# Mutating a nanobody against a DUF4242 domain-containing protein

The target was a DUF4242 domain-containing protein from Gammaproteobacteria.

Target sequence: MSYLVMERTFDEPMLDADLARMGERLGPCLQDHSVQWLRSYLSSDRRRMICTFQAPDAEAVRMAYRTAGYPFERVWQAMVLPTDAGLAPPTS

Starting nanobody, numbered sequentially along the chain: QVQLVESGGGSVQAGGSLRLSCAASGRTFSNKNMAWFRQAPGKERENVAVITANLGDTYYAESVKGRFTISRDNAKNTVYLQMNSLKPEDTAVYYCAAAKYNFPGLYYSENYAYWGQGTQVTVSS

Predicted structure:
Amino acid sequence: MSYLVMERTFDEPMLDADLARMGERLGPCLQDHSVQWLRSYLSSDRRRMICTFQAPDAEAVRMAYRTAGYPFERVWQAMVLPTDAGLAPPTS
Amino acid sequence: QVQLVESGGGSVQAGGSLRLSCAASGRTFSNKNMAWFRQAPGKERENVAVITANLGDTYYAESVKGRFTISRDNAKNTVYLQMNSLKPEDTAVYYCAAAKYNFPGLYYSENYAYWGQGTQVTVSS
Repeated sequence: MSYLVMERTFDEPMLDADLARMGERLGPCLQDHSVQWLRSYLSSDRRRMICTFQAPDAEAVRMAYRTAGYPFERVWQAMVLPTDAGLAPPTS
Repeated sequence: QVQLVESGGGSVQAGGSLRLSCAASGRTFSNKNMAWFRQAPGKERENVAVITANLGDTYYAESVKGRFTISRDNAKNTVYLQMNSLKPEDTAVYYCAAAKYNFPGLYYSENYAYWGQGTQVTVSS
């Protein structure tokens, strides 16, 4: 599982009812693609949104949005800062 | 089939405390955002507090911030609402709810598919 960042912009301010409707449409698609919503940031003017997820890869996030019929600007893989102390994965 | 059962309601004097519990049966306890709502007579149902499934982030209505605390015990499939410094305006039926899907829009009752029957909280002056 990786951390993913999704960027969106909206032509009109995203209202709370629009967020609720988006959740109803997107929710099953996120679940079907093993995409777990973590946290979102909506700009004060409600026209830009950053969503963060854990998912197998960025394509899982893209497919969930496409299946639900929602656009997106970019999806990219991220690391959380601060990072761990740089330990290598254990070998077995 | 998912059932949510609230308990812990009752009558208390202003300034007192109550702890509400919401026991889940079935599959609601796994990785769902959970919330408390309340409805006072003649008013619309309003969100009181939310706890998210994955990060455990908490959100509170401004009217209860600093006085109420939502928490979750996954081993017991239970969500709690600790209500301190109670005021007469907190008098309402309190409902536990579980999200349809985990996504933003946490304050809207339409995002919640599963609801308890409610428990009455009455705060006397």

Every structure and outcome here was predicted, and none was measured.

## Step 1: Y101K, F103L, N111G

With Y101K, F103L and N111G in CDR3, computed binding fell sharply. In the starting nanobody, Y101 lay against target G27 and P28, N111 touched target A20, and F103 sat among target M22, G23, L26, L30, W37 and F53. The variant could not be placed reliably. Losing two aromatic rings may have mattered, but no single mutation could be blamed.

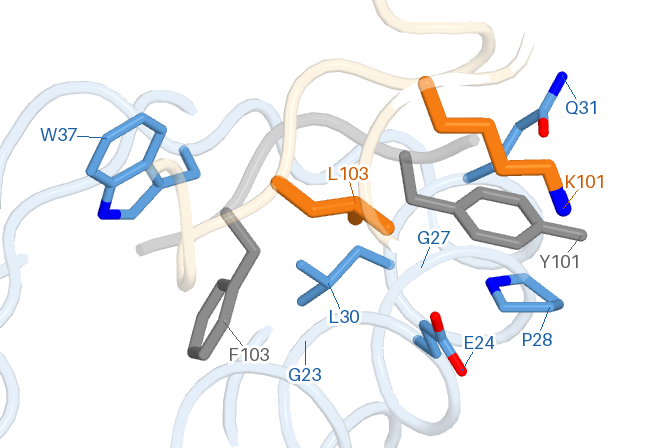
F103L and Y101K near target G23, G27, P28, L30 and W37, with old side chains in gray, new ones in orange and target residues in blue. Throughout, dashed lines are the polar contacts of just the one model drawn; the text goes by what most predictions agree on, which may be fewer bonds.

## Step 2: Y108F

Y108F in CDR3 left computed binding about the same. The tyrosine touched target D16, A17 and A20, and phenylalanine still reached D16 and A20, suggesting that the hydroxyl added little. The starting nanobody remained the current lead.

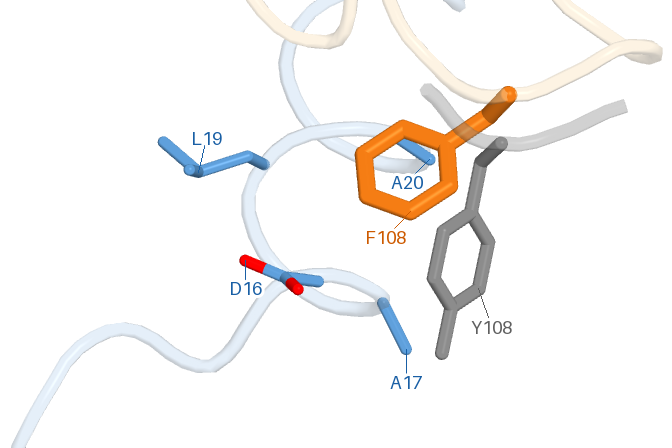
Y108F beside target D16, A17, L19 and A20.

## Step 3: T52I

The CDR2 mutation T52I was expected to reduce affinity and was dropped. Threonine had rested on target W37. Isoleucine is larger and lacks the hydroxyl, but the modelled complex was too uncertain to show whether either difference mattered.

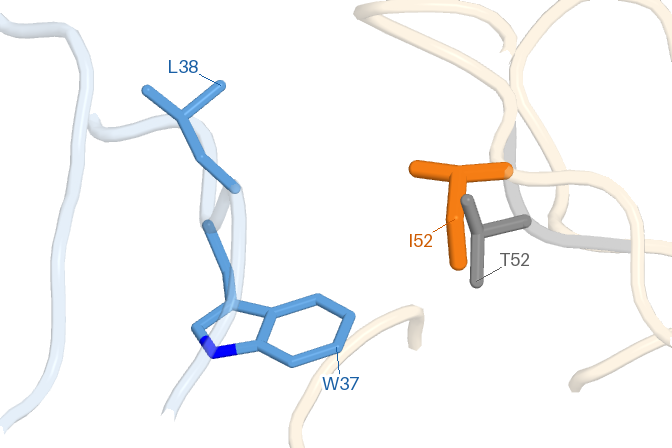
T52I near target W37 and L38.

## Step 4: L55W, Y101L, L106Q

Combining L55W in CDR2 with Y101L and L106Q in CDR3 was expected to hurt badly. Beforehand, L55 contacted target L38 and R39, Y101 covered target G27 and P28, and L106 met target W37. No dependable binding geometry emerged, so the effects of added bulk, a lost ring and a new polar group could not be separated.

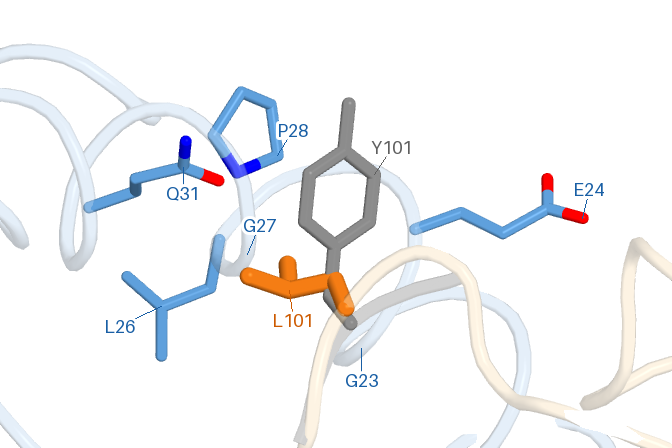
Y101L near target G27, P28 and Q31, with the variant laid onto the earlier design's pose.

## Step 5: G105K

G105K in CDR3 sent computed binding down. Glycine had only grazed target L19, whereas lysine lay against target D16 and L19 and formed a salt bridge with D16. These added contacts did not explain the loss. The loop may have depended on glycine's small size or backbone freedom.

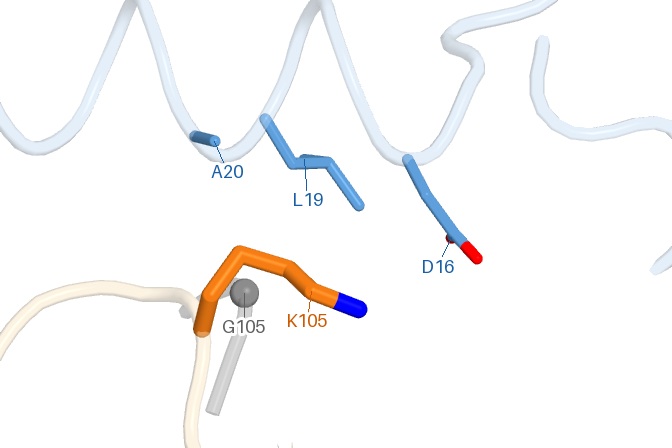
G105K beside target D16, L19 and A20.

## Step 6: L106S

With L106S in CDR3, computed binding went up, and this variant became the current lead. Leucine had leaned on target W37, while serine made no lasting contact. Elsewhere, binder Y107 gained contact with target D16 and binder N111 hydrogen-bonded to target E24, although binder F103 lost target F53. The benefit may therefore have come indirectly, through a resettling of the loop.

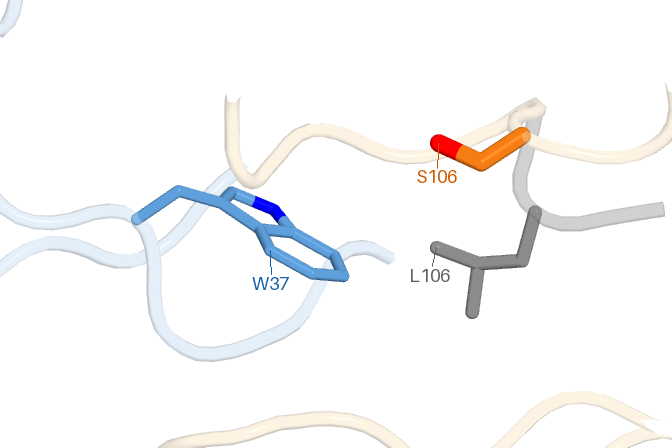
L106S next to target W37.

## Step 7: P104L

Adding P104L in CDR3 made little difference to computed binding, and it was not kept. Leucine retained proline's contact with target W37 and added target M49. Binder Y101 and F103 also reached target Q31 and F53, respectively. However, target E24 lost its salt bridge to binder K100 and its hydrogen bond to binder N111, and binder Y108 left target A17. The gains and losses plausibly cancelled.

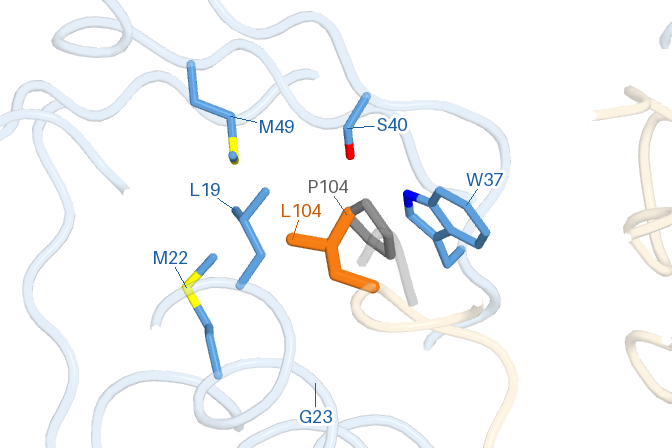
P104L among target L19, W37, S40 and M49.

## Step 8: Y108N

Y108N was expected to hurt binding. The tyrosine had covered target A17 and A20, but asparagine found no stable partner. Binder Y107 also lost target D16, and binder N111 lost its hydrogen bond to target E24, though binder F103 regained target F53. A short polar side chain seemed a poor substitute for a ring over these helical alanines.

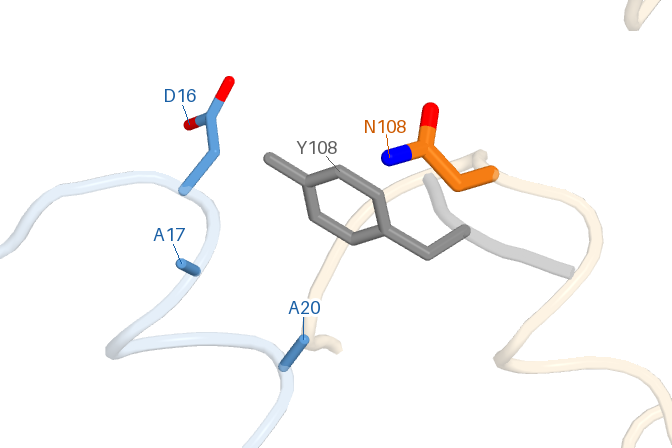
Y108N facing target D16, A17 and A20.

## Step 9: F103W

F103W was expected to enhance affinity, and it joined L106S in the current lead. Tryptophan kept phenylalanine's contacts with target M22, G23, L26, L30 and W37, added target L19 and F53, and hydrogen-bonded to the L19 backbone. The larger ring probably filled this hydrophobic pocket between helix and strands more completely, while offering an NH donor that phenylalanine lacks.

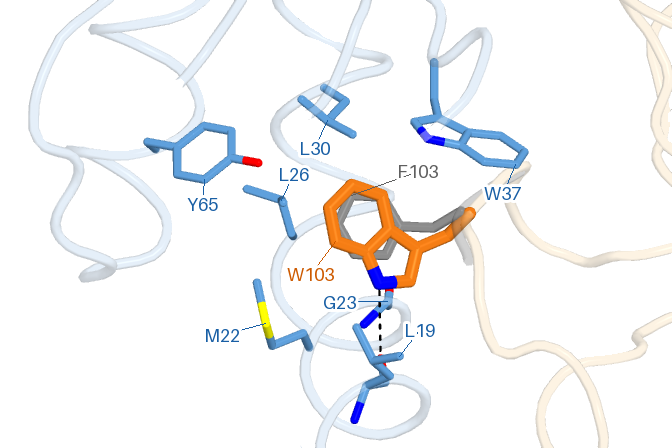
F103W among target L19, M22, G23, L26, L30 and W37.

## Step 10: Y101N, N102G, G105S

Together, Y101N, N102G and G105S in CDR3 drove computed binding far down. Y101 had lain on target G27 and P28, while N102 only brushed target W37 and G105 skimmed target L19 and A20. The variant's placement was too uncertain to assign new contacts. Both the missing ring and altered loop flexibility were possible causes.

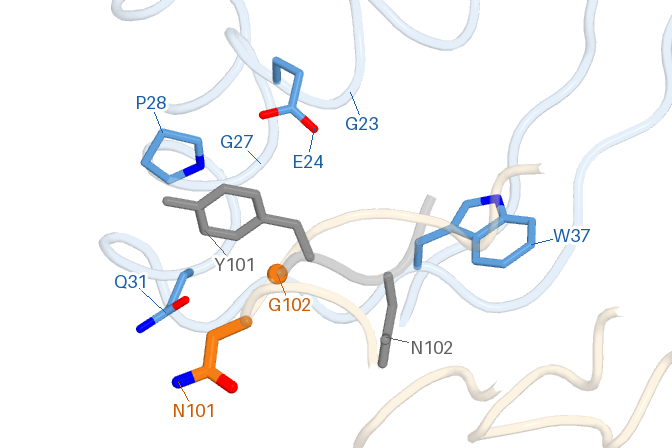
Y101N and N102G near target G27, P28, Q31 and W37, with the variant superimposed on the earlier design's pose.

## Step 11: N54V

After N54V in CDR2, computed binding was essentially unchanged. Asparagine had hydrogen-bonded to the backbone of target W37 and touched target L38. Valine gave up that bond but contacted target Q36 as well as L38, which may have compensated. The current lead kept N54.

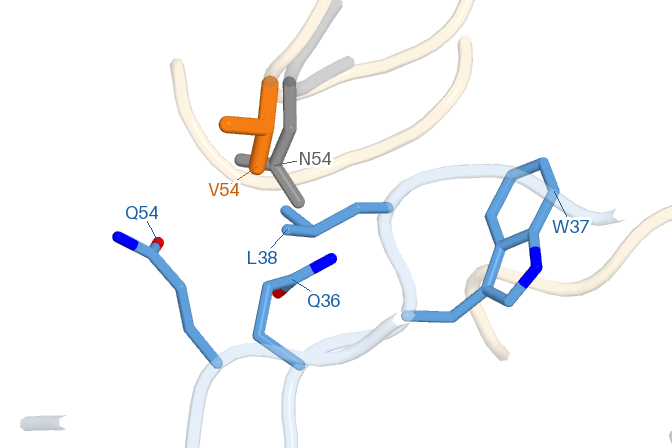
N54V alongside target Q36, W37 and L38.

## Step 12: P104L

P104L, now with W103 as its neighbour, was expected to reduce affinity. Proline had touched target W37 and S40. Leucine kept W37 and exchanged S40 for target L19, while binder Y101 gained target Q31. Since this mutation had been neutral in step 7, the larger neighbour may have made leucine harder for the loop to accommodate.

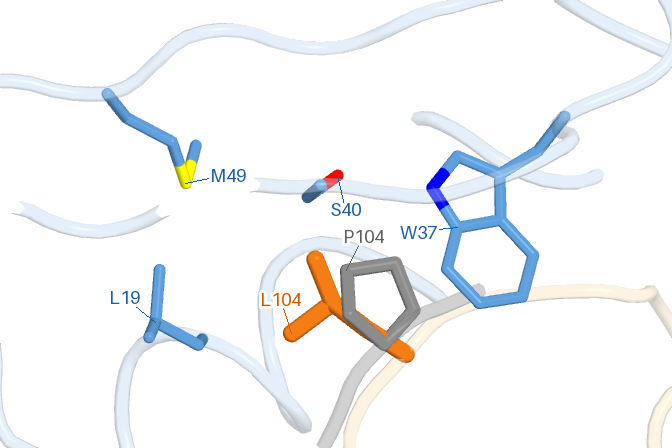
P104L near target L19, W37, S40 and M49.

## Step 13: T52I, Y108G, N111S

The combination of T52I, Y108G and N111S was expected to reduce affinity greatly. Isoleucine still met target W37, but glycine lost tyrosine's contacts with target A17 and A20, and serine lost asparagine's light touch on target A20 and E24. Binder N54 moved its hydrogen bond from the target W37 backbone to target Q36. The result fitted steps 3 and 8, though each mutation's share was unknown.

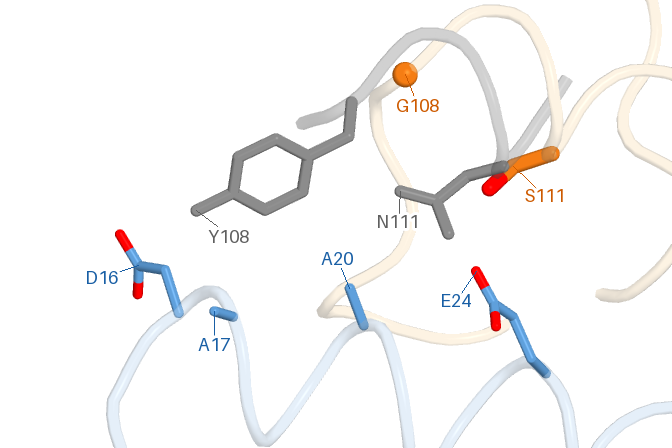
Y108G and N111S opposite target D16, A17, A20 and E24.

## Step 14: G105L

With G105L, computed binding went down. Leucine pressed against target D16 and L19, where glycine had scarcely reached target L19 and A20. A charged and a hydrophobic side chain had now both added contacts yet fared worse, suggesting that the loop favored glycine here.

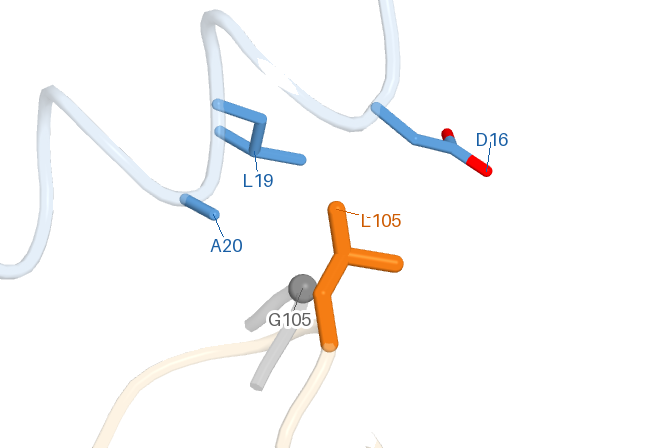
G105L beside target D16, L19 and A20.

## Step 15: Y108R

Y108R was expected to hurt. Tyrosine's contacts with target A17 and A20 shrank to a marginal touch on A20, and arginine formed no salt bridge with nearby target D16. This patch again appeared to prefer an aromatic ring to a polar side chain.

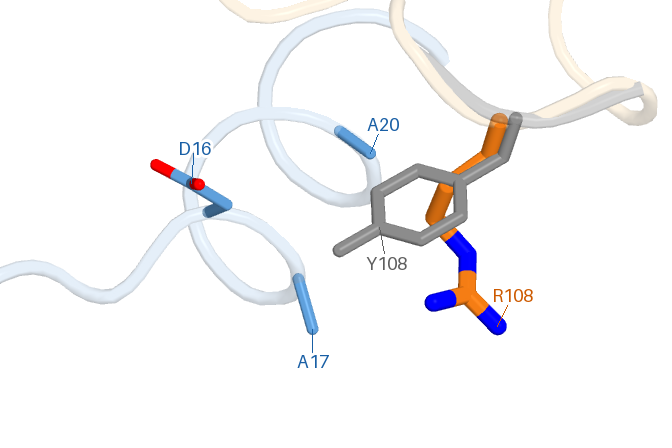
Y108R near target D16, A17 and A20.

## Step 16: P104W

P104W brought computed binding down. Where proline had touched target W37 and S40, tryptophan contacted target L19, M22, G23, L26, W37, M49 and C51 and hydrogen-bonded to the L19 backbone. Binder W103 lost that same bond and its contacts with target M22 and L26, picking up target A20 and E24 instead, while binder Y101 gained target Q31. The two tryptophans apparently competed for one pocket.

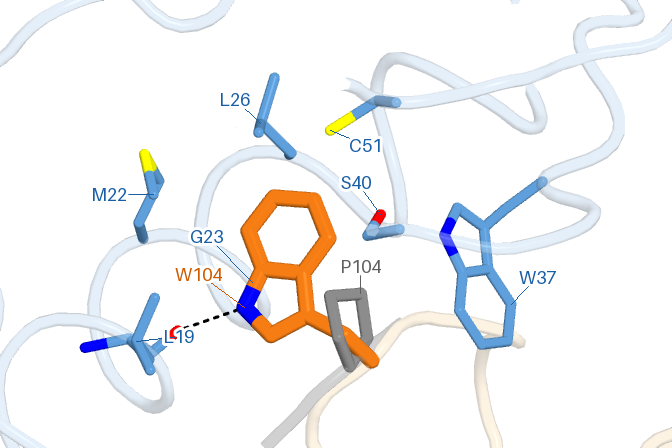
P104W among target L19, M22, G23, L26, W37 and C51.

## Step 17: W103M

After W103M, computed binding dropped steeply. Methionine touched target G23, L26, G27 and L30, but lost target L19, M22, W37 and F53 along with the backbone hydrogen bond. Hydrophobicity alone seemed insufficient in a pocket suited to a broad, rigid ring. The current lead still carried only F103W and L106S.

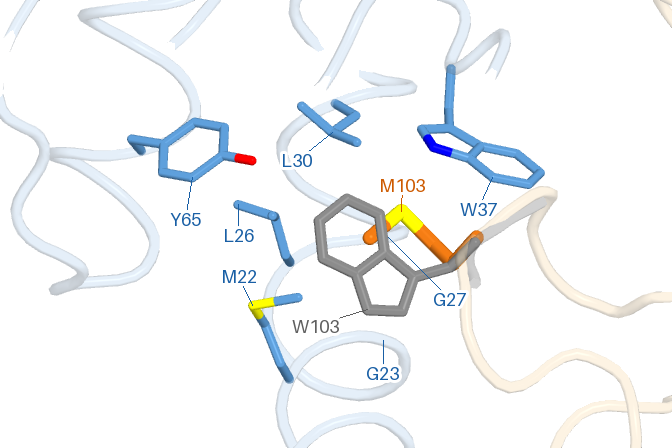
W103M near target M22, G23, L26, G27, L30 and W37.

## Step 18: P104L, S106L, Y107G

P104L, S106L and Y107G together were expected to help, and this variant became the current lead. L104 kept proline's contacts with target W37 and S40 and added target L19. Position 106 made no persistent contact before or after, and G107 gave up tyrosine's contact with target D16. Binder Y108 gained a hydrogen bond to the backbone of target A17.

P104L alone had been neutral or unfavorable, and leucine at 106 had earlier lost to serine, so the gain seemed to depend on context. Glycine at 107 may have let the loop accommodate both leucines, but it was never tried alone.

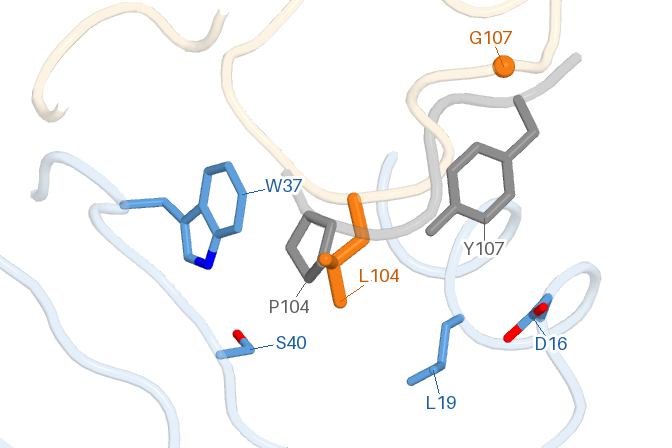
P104L and Y107G near target D16, L19, W37 and S40.

## The final design

The step 18 variant was the best overall, with computed binding far above that of the starting nanobody. It carried F103W, P104L and Y107G, with position 106 back at its original leucine.

Final sequence: QVQLVESGGGSVQAGGSLRLSCAASGRTFSNKNMAWFRQAPGKERENVAVITANLGDTYYAESVKGRFTISRDNAKNTVYLQMNSLKPEDTAVYYCAAAKYNWLGLGYSENYAYWGQGTQVTVSS

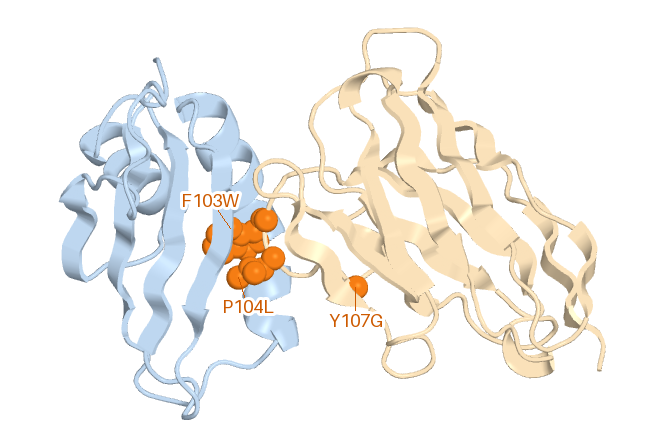
The whole final complex, with the target in pale blue, the binder in pale orange and side chains that differ from the start as orange spheres.

## What this target wants from a binder

The predictions favored a large aromatic at binder position 103, in the pocket formed by target M22, G23, L26, L30, W37 and F53. Tryptophan, which also hydrogen-bonded to the target L19 backbone, did best. They favored another ring at binder 108, over target A20, where tyrosine and phenylalanine were comparable. Binder Y101 covered target G27, P28 and Q31, and every variant lacking it fared much worse, although all had other mutations too.

In CDR2, binder T52, N54 and L55 lay along target W37 to R39, and binder D57 formed a salt bridge with target R39. Threonine was preferred to isoleucine at 52, while valine was tolerated at 54.

The predictions argued against methionine at binder 103, a competing tryptophan at 104, lysine or leucine in place of G105, and asparagine or arginine at 108. Leucine at 104 was favored only alongside L106 and G107. Extra contacts did not by themselves raise computed binding, which seemed to depend on the whole CDR3 loop keeping its aromatic rings seated on the target.